Q: Which surface of the target does this nanobody cover? The target is the sulfur carrier subunit of molybdopterin synthase from Acinetobacter.

Target: MLQSNSTIQIKIEAYGAVEKLLPANLVIYSPPNSDIGAVLSQVMSLYPEAKTLIERCACAIGEDIIPRHLVIEHAITLVLLSPVAGG

Starting nanobody: QLQLVESGGGLVQAGGSLRLSCTASGSKYLRGWFRQGPGKEREFVAVISRSSTTTYYVDSVKGRFTISRDNAKNTLYLQMNSLKSEDTAVYYCAAIYSGPGSEKYWGKGTRVTVSS

This is the structural model for those sequences.
């Protein structure tokens, strides 16, 4: 195996309808150089009921809305903003 | 310490308009509006990036609500047109930083009531 133990911690914060389909305090560990899309594929694999909503979410890191092809180099908190209102 | 002060809520008839504002110190945050309707959980409404170049809205308000910010005045706005009874809620402005050491700040809320 050529890979080290290095993984990047990604906290998921969900707002809107998608929040109800994911656990509070969800954390994903990802290899270095994964993009946002790869992280979200892991979340959808763990929580397949949320897949449709996650596919439509806006994604944000820090102060910016970011594209899914953004490569992750450090630990982040990834914000998911559901376009569909709950209720 | 970040303080958020909302204003602009009130009673309005369906089809009417309101403009909400929210003043906060600092401009590094993703800024947004959330709302909580009677008997409902808080839900996302709109968000705007620091540079004001990217906005995103919940589907139920697209075409009716416009988020904007004035970074020189540290003020966030929500223009609400064509209001419907389902828009009745307490509206909260938010400042969110979701990098390392993530921070979330909420205002006290401003009540919007849309009568039919």
């Amino acid at each position: 195996m050529l890979q080290s133990n290095s993984t990047i911690q990604i906290k998921i914060e969900a707002y809107g309808a998608v929040e109800k389909l994911l656990p509070a305090n969800l954390v994903i560990y990802s290899p270095p150089n994964s993009d946002i899309g790869a992280v979200l594929s892991q979340v959808m694999s763990l929580y397949p009921e949320a897949k449709t909503l996650i596919e439509r979410c806006a994604c944000a890191i820090g102060e910016d809305i970011i594209p899914r092809h953004l490569v992750i180099e450090h630990a982040i908190t990834l914000v998911l903003l559901s376009p569909v209102a709950g209720g | 310490q970040l303080q958020l002060v909302e204003s602009g809520g009130g009673l309005v008839q369906a089809g009417g308009s309101l403009r909400l504002s929210c003043t906060a110190s600092g401009s590094k945050y993703l800024r947004g509006w959330f709302r909580q309707g009677p008997g409902k959980e808080r839900e996302f409404v709109a968000v705007i990036s620091r540079s004001s170049t990217t906005t995103y809205y919940v589907d139920s308000v697209k075409g009716r609500f416009t988020i904007s910010r004035d970074n020189a005045k540290n003020t966030l706005y929500l223009q609400m047109n064509s209001l419907k009874s389902e828009d009745t809620a307490v509206y909260y402005c938010a400042a969110i930083y979701s990098g390392p050491g993530s921070e979330k700040y909420w205002g006290k809320g401003t009540r919007v009531t849309v009568s039919s």

A: It covers a stretch of strands and adjoining loops, including the target's acidic Gly62-Glu63-Asp64 loop and a hydrophobic patch of Ala58, Ile65, Leu81 and Pro83. Numbering is sequential along each chain, not by an antibody scheme. All structures and binding effects here are computed, not measured, and may be mistaken.

Q: Does the binder variant Leu30→Ile/Ser102→Thr lose or gain affinity relative to the start?

A: It is predicted to lose affinity. Leu30 in CDR1 rests against target Glu63, while Ser102 in CDR3 only grazes target Glu13. Both replacements branch close to the backbone, which might strain the loops, but the variant has no reliable pose to confirm that.

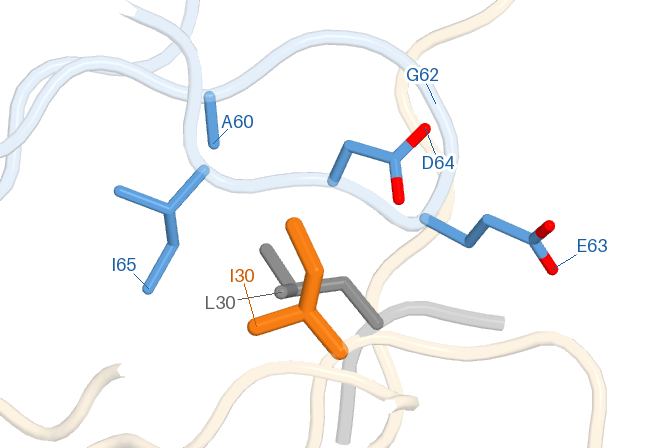
Leu30→Ile beside target Glu63 and Asp64, with the old side chain gray, the new one orange and target residues blue. Only one of the repeated predictions is pictured each time, with dashes for its possible hydrogen bonds; a bond that most other predictions lack is treated as absent in the text.

Q: How does Lys28→Arg/Ser49→Lys/Ser98→Thr affect binding?

A: Negatively, by prediction. Binder Lys28 and Ser49 only brush the acidic loop, but Ser98 hydrogen-bonds to the target's Gly62 backbone and lies against its Thr77. An extra methyl may crowd that spot, though the new contacts are uncertain.

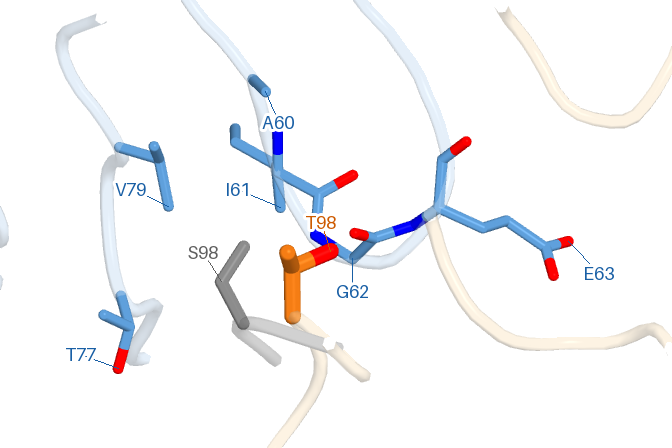
Ser98→Thr near target Gly62 and Thr77, overlaid on the earlier pose.

Q: Would Ser49→Arg/Arg50→His/Thr55→Leu be a gain or a loss?

A: A predicted loss. In CDR2, Arg50 forms a salt bridge with target Glu63, which a mostly neutral histidine is unlikely to keep. The variant cannot be placed confidently, so any of the three mutations could be responsible.

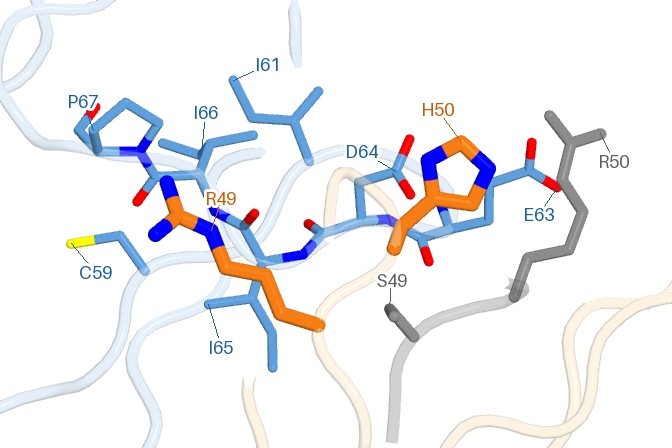
Ser49→Arg and Arg50→His near target Glu63, Asp64 and Ile65, overlaid on the earlier pose.

Q: Does affinity rise or fall with Lys28→Asn/Gly99→His?

A: It is expected to fall. Lys28 and Gly99 make only glancing contact with target Glu63 and Gly62, respectively. Removing a positive charge near an acid, or a flexible glycine from CDR3, could hurt, but no dependable pose settles it.

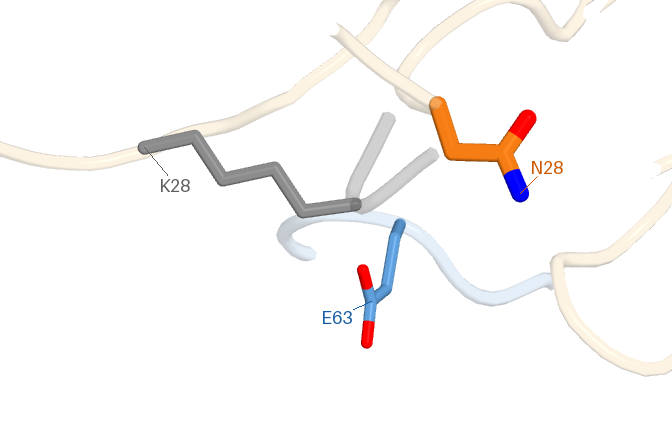
Lys28→Asn near target Glu63, overlaid on the earlier pose.

Q: What is the effect of Thr55→Trp/Ser102→Lys?

A: Negative, as modelled. Thr55 scarcely reaches target Ile65, and Ser102 scarcely reaches target Glu13. Both replacements are much larger, but their placement is unresolved, and the contacts don't explain the result.

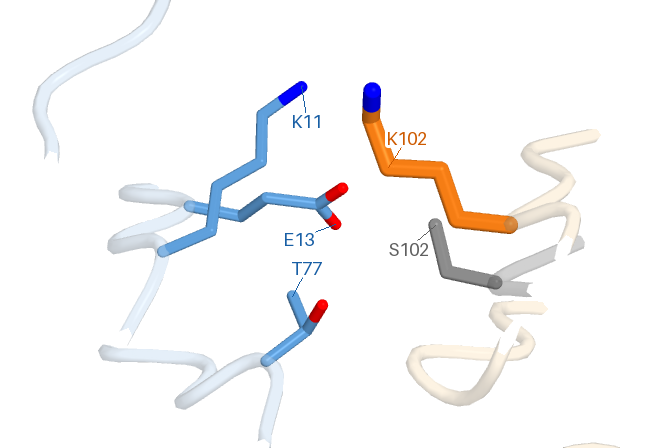
Ser102→Lys near target Lys11, Glu13 and Thr77.

Q: Is Tyr56→Ile/Ile96→Ser/Ser98→Thr a gain or a loss?

A: A computed loss, so the start remains the running best. Binder Tyr56 covers target Ala58, Leu81 and Pro83 and hydrogen-bonds to the backbone of target Arg56. Isoleucine lacks both the ring and the hydroxyl. That is a plausible cost, although two CDR3 residues near target Gly62 also change and no convincing pose emerges.

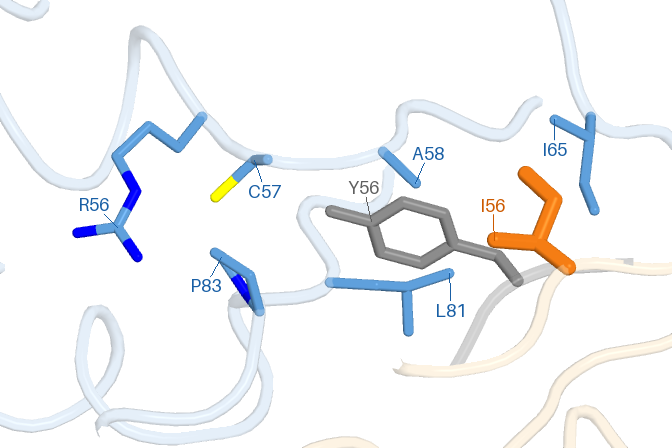
Tyr56→Ile among target Arg56, Ala58, Leu81 and Pro83.

Q: Does Arg50→Trp/Tyr97→Arg lose or gain affinity?

A: It gains predicted affinity and becomes the running best. Trp50 gives up the salt bridge but still lies against target Glu63, and its backbone now hydrogen-bonds to target Glu63 and Asp64. Arg97 touches target Gly62 as tyrosine does. Elsewhere, binder Glu41 gains a salt bridge with target Lys20. Backbone pairing may suit this loop better than the lost charge pair, but neither mutation is tested alone.

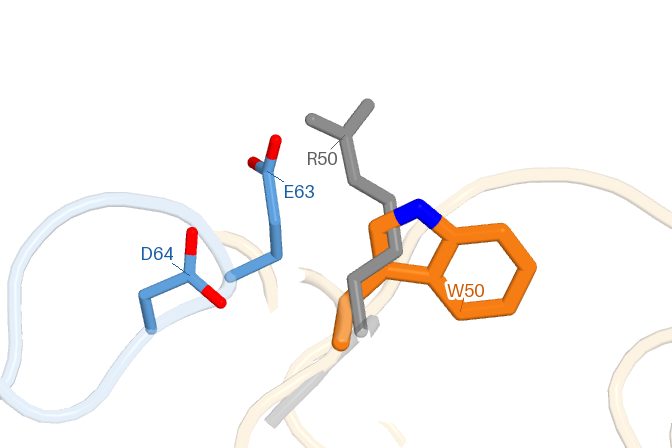
Arg50→Trp beside target Glu63 and Asp64.

Q: What does adding Arg31→Met/Thr53→Asp/Pro100→Tyr do to binding?

A: The predicted effect is strongly positive, and all three carry forward. These positions, one in each CDR, hold no steady target contact before or after, so direct contacts don't explain it. Framework Phe44 gains a backbone hydrogen bond with target Ser82, while binder Lys28 eases off target Glu63. A change in loop shape or seating is possible.

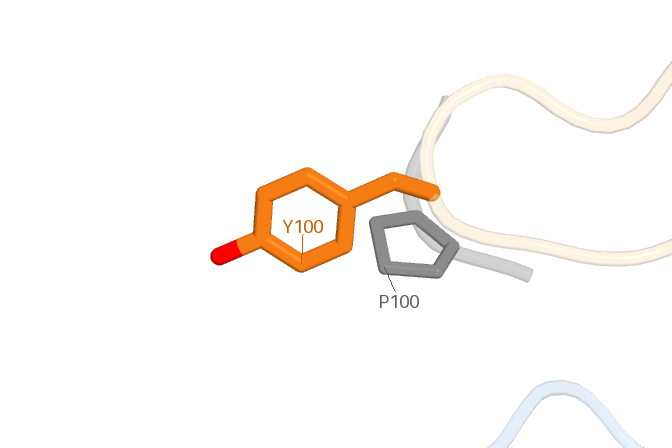
Pro100→Tyr, with no target residue near enough to draw.

Q: Would Val47→Glu/Trp50→Tyr/Tyr56→Phe be a gain or a loss?

A: A large predicted loss. Val47 touches target Ile65 and Leu81, whereas Glu47 keeps only Leu81 and brings a charge to a hydrophobic patch. That seems the likeliest cause, since Tyr50 preserves the tryptophan's contacts and Phe56 reaches more of the patch. Binder Phe44 also loses its hold on target Ser82.

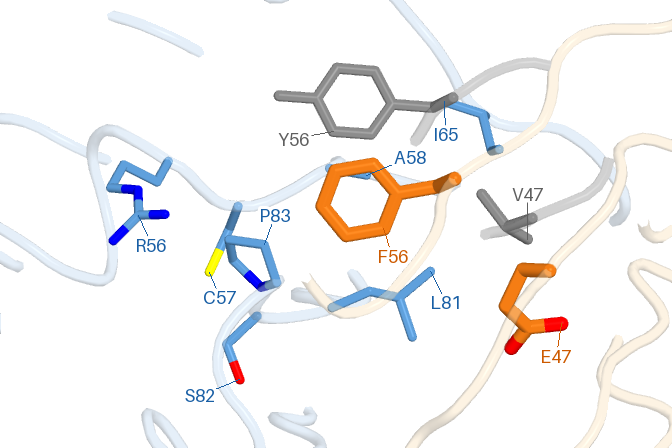
Tyr56→Phe and Val47→Glu near target Ala58, Ile65, Leu81 and Pro83.

Q: Does Ser49→Lys/Gly99→Met raise or lower affinity against the running best?

A: It lowers modelled affinity. By now, Ser49 sits against target Asp64 and hydrogen-bonds to the target's Ile65 backbone. Lysine trades that bond for a salt bridge with Asp64, and neighboring Trp50 loses target Glu63. Met99 also drops the glycine's backbone bond to target Thr77. The new charge pair apparently cannot repay those losses.

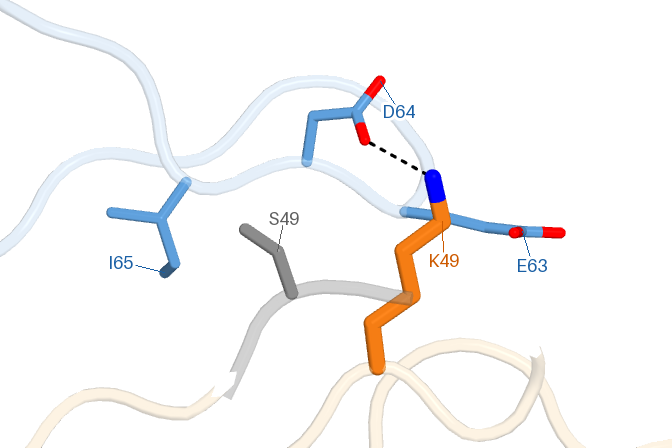
Ser49→Lys beside target Glu63, Asp64 and Ile65.

Q: Briefly, what is the effect of Tyr29→Ala/Ser49→His?

A: Strongly negative, in the prediction. Tyr29 only skims target Glu63, though it might support CDR1. A histidine ring may not fit where Ser49 meets the target backbone, but the variant's pose is too uncertain to tell.

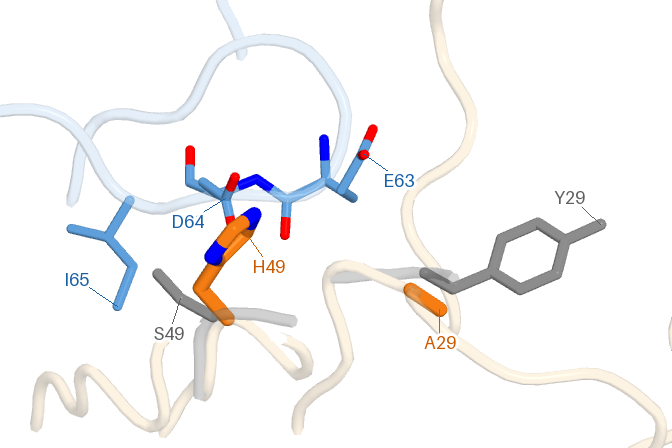
Ser49→His and Tyr29→Ala near target Glu63, Asp64 and Ile65, overlaid on the earlier pose.

Q: Is Ile48→Leu/Ser49→His/Ser98→Tyr a gain or a loss?

A: A large computed loss, with no trustworthy pose. Ile48 hardly meets the target, but Ser98 hydrogen-bonds to the backbones of target Gly62 and Thr77. Putting rings in place of both Ser49 and Ser98 probably crowds two close polar fits.

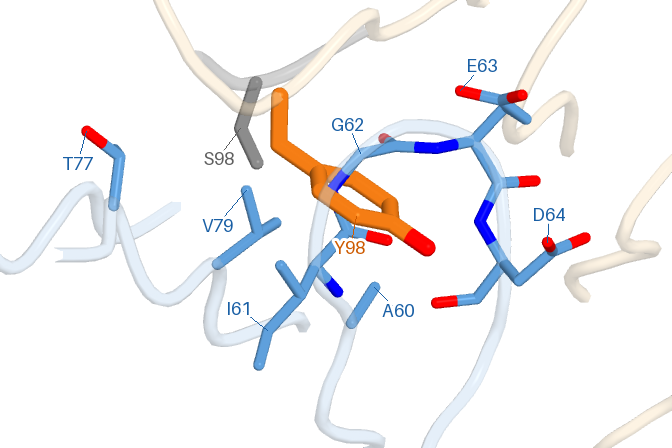
Ser98→Tyr near target Gly62 and Thr77, overlaid on the earlier pose.

Q: Does Tyr29→Ala/Ser49→Arg lose or gain affinity?

A: It is predicted to lose affinity. Ala29 settles against target Glu63, and Arg49 forms salt bridges with target Glu63 and Asp64. Yet, as with lysine, the serine's bond to target Ile65 disappears and binder Trp50 parts from Glu63. The repetition suggests that a long side chain at 49 disrupts the backbone pairing, however complementary its charge.

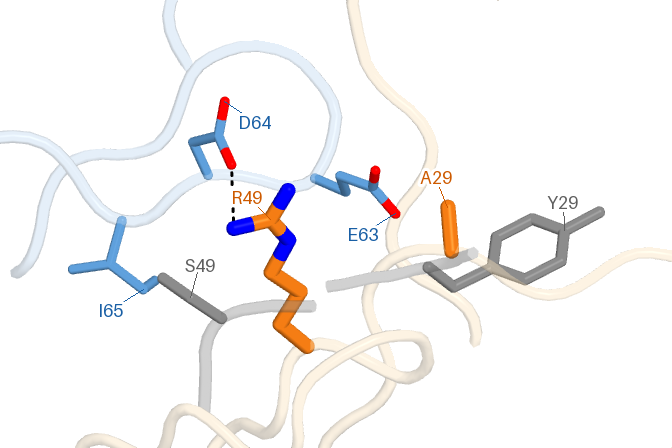
Ser49→Arg and Tyr29→Ala beside target Glu63, Asp64 and Ile65.

Q: How does Lys28→Pro/Ser51→Arg/Arg97→Tyr affect binding?

A: Very negatively, as computed. Lys28 and Arg97 are marginal contacts in the running best, whereas Ser51 hydrogen-bonds to target Asp64 through both backbone and side chain. Arginine may spoil that fit, or proline may distort CDR1. Without a reliable pose, both remain guesses.

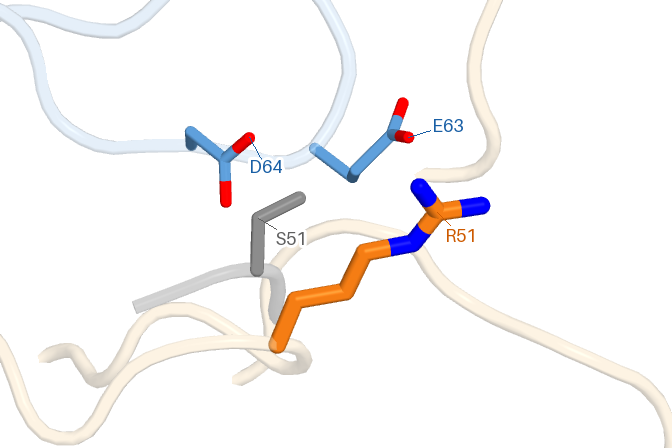
Ser51→Arg near target Glu63 and Asp64, overlaid on the earlier pose.

Q: Would Thr54→Leu/Arg97→Tyr be a gain or a loss?

A: A predicted gain, making this the running best. Leu54 keeps the threonine's contact with target Ile65, using a more hydrophobic side chain. The restored Tyr97 lies against target Gly62 and Glu63, which arginine only grazes. Binder Tyr56 regains target Leu81 and Pro83, although Phe44 loses its bond to target Ser82. Better packing probably helps, but the credit cannot be divided between the mutations.

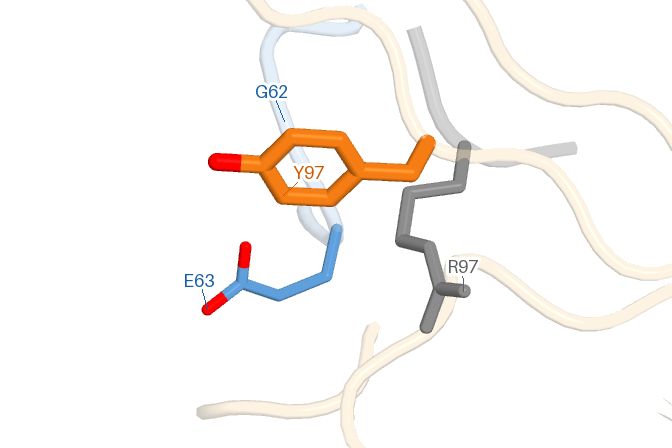
Arg97→Tyr beside target Gly62 and Glu63.

Q: Does affinity rise or fall with Tyr100→Ser/Ser102→His?

A: It is expected to fall sharply. In the current running best, Tyr100 does engage the target, hydrogen-bonding to its Gln9, resting on its Ala75 and making a backbone bond to its Thr77. Ser100 holds none of these. His102 loses the serine's hydrogen bond to target Glu13 and merely brushes Thr77. Together, the mutations seem to loosen CDR3 from the target's strands.

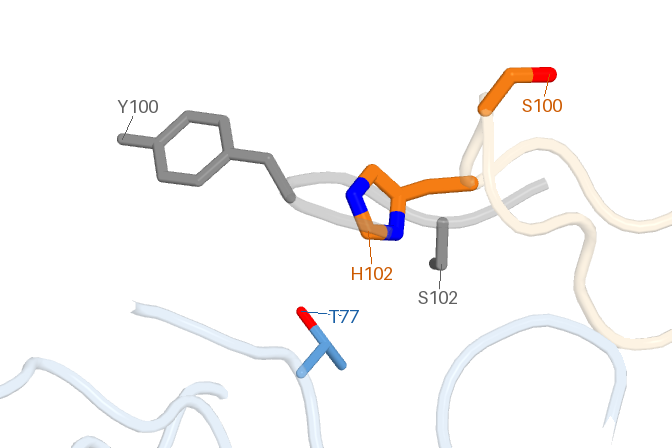
Tyr100→Ser and Ser102→His near target Thr77, with the old binder overlaid on the new pose.

Q: Which design is best overall?

A: The one carrying Arg31→Met/Arg50→Trp/Thr53→Asp/Thr54→Leu/Pro100→Tyr, with position 97 back to tyrosine. It is predicted to bind far better than the start, with moderate confidence in its interface.

Final nanobody: QLQLVESGGGLVQAGGSLRLSCTASGSKYLMGWFRQGPGKEREFVAVISWSSDLTYYVDSVKGRFTISRDNAKNTLYLQMNSLKSEDTAVYYCAAIYSGYGSEKYWGKGTRVTVSS

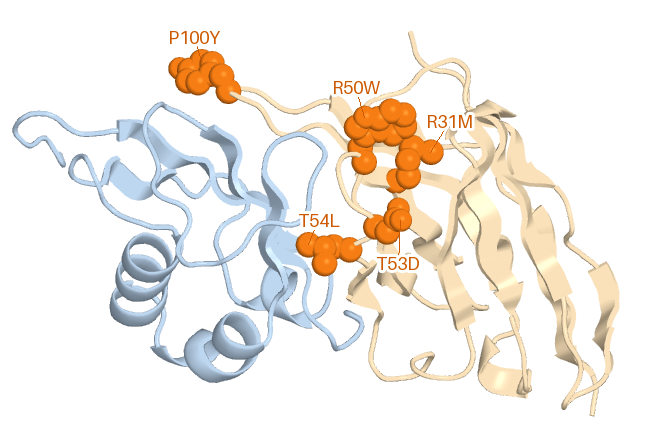
The whole final complex, with the target pale blue, the binder pale orange and side chains that differ from the start as orange spheres.

Q: What does this target want from a binder?

A: Along the target's acidic loop, the predictions favor close hydrogen bonding, much of it involving backbone. That means small serines at binder positions 49, 51 and 98, with Leu30, Trp50 and Tyr97 packed alongside. Over the hydrophobic patch, they favor the binder's nonpolar or aromatic Phe44, Val47, Leu54, Tyr56 and Val58. On the strands, they favor binder Gly99 and Tyr100 against target Thr77, and Ser102 bonded to target Glu13. Binder Glu41 and Asp59 add salt bridges to target Lys20 and Arg56.

They disfavor variants that enlarge those serines or Gly99, or put a charge at 47, although these lessons all come from combined mutations. In particular, lysine or arginine at 49 gains salt bridges to the acidic loop, yet those variants are still predicted to bind less well.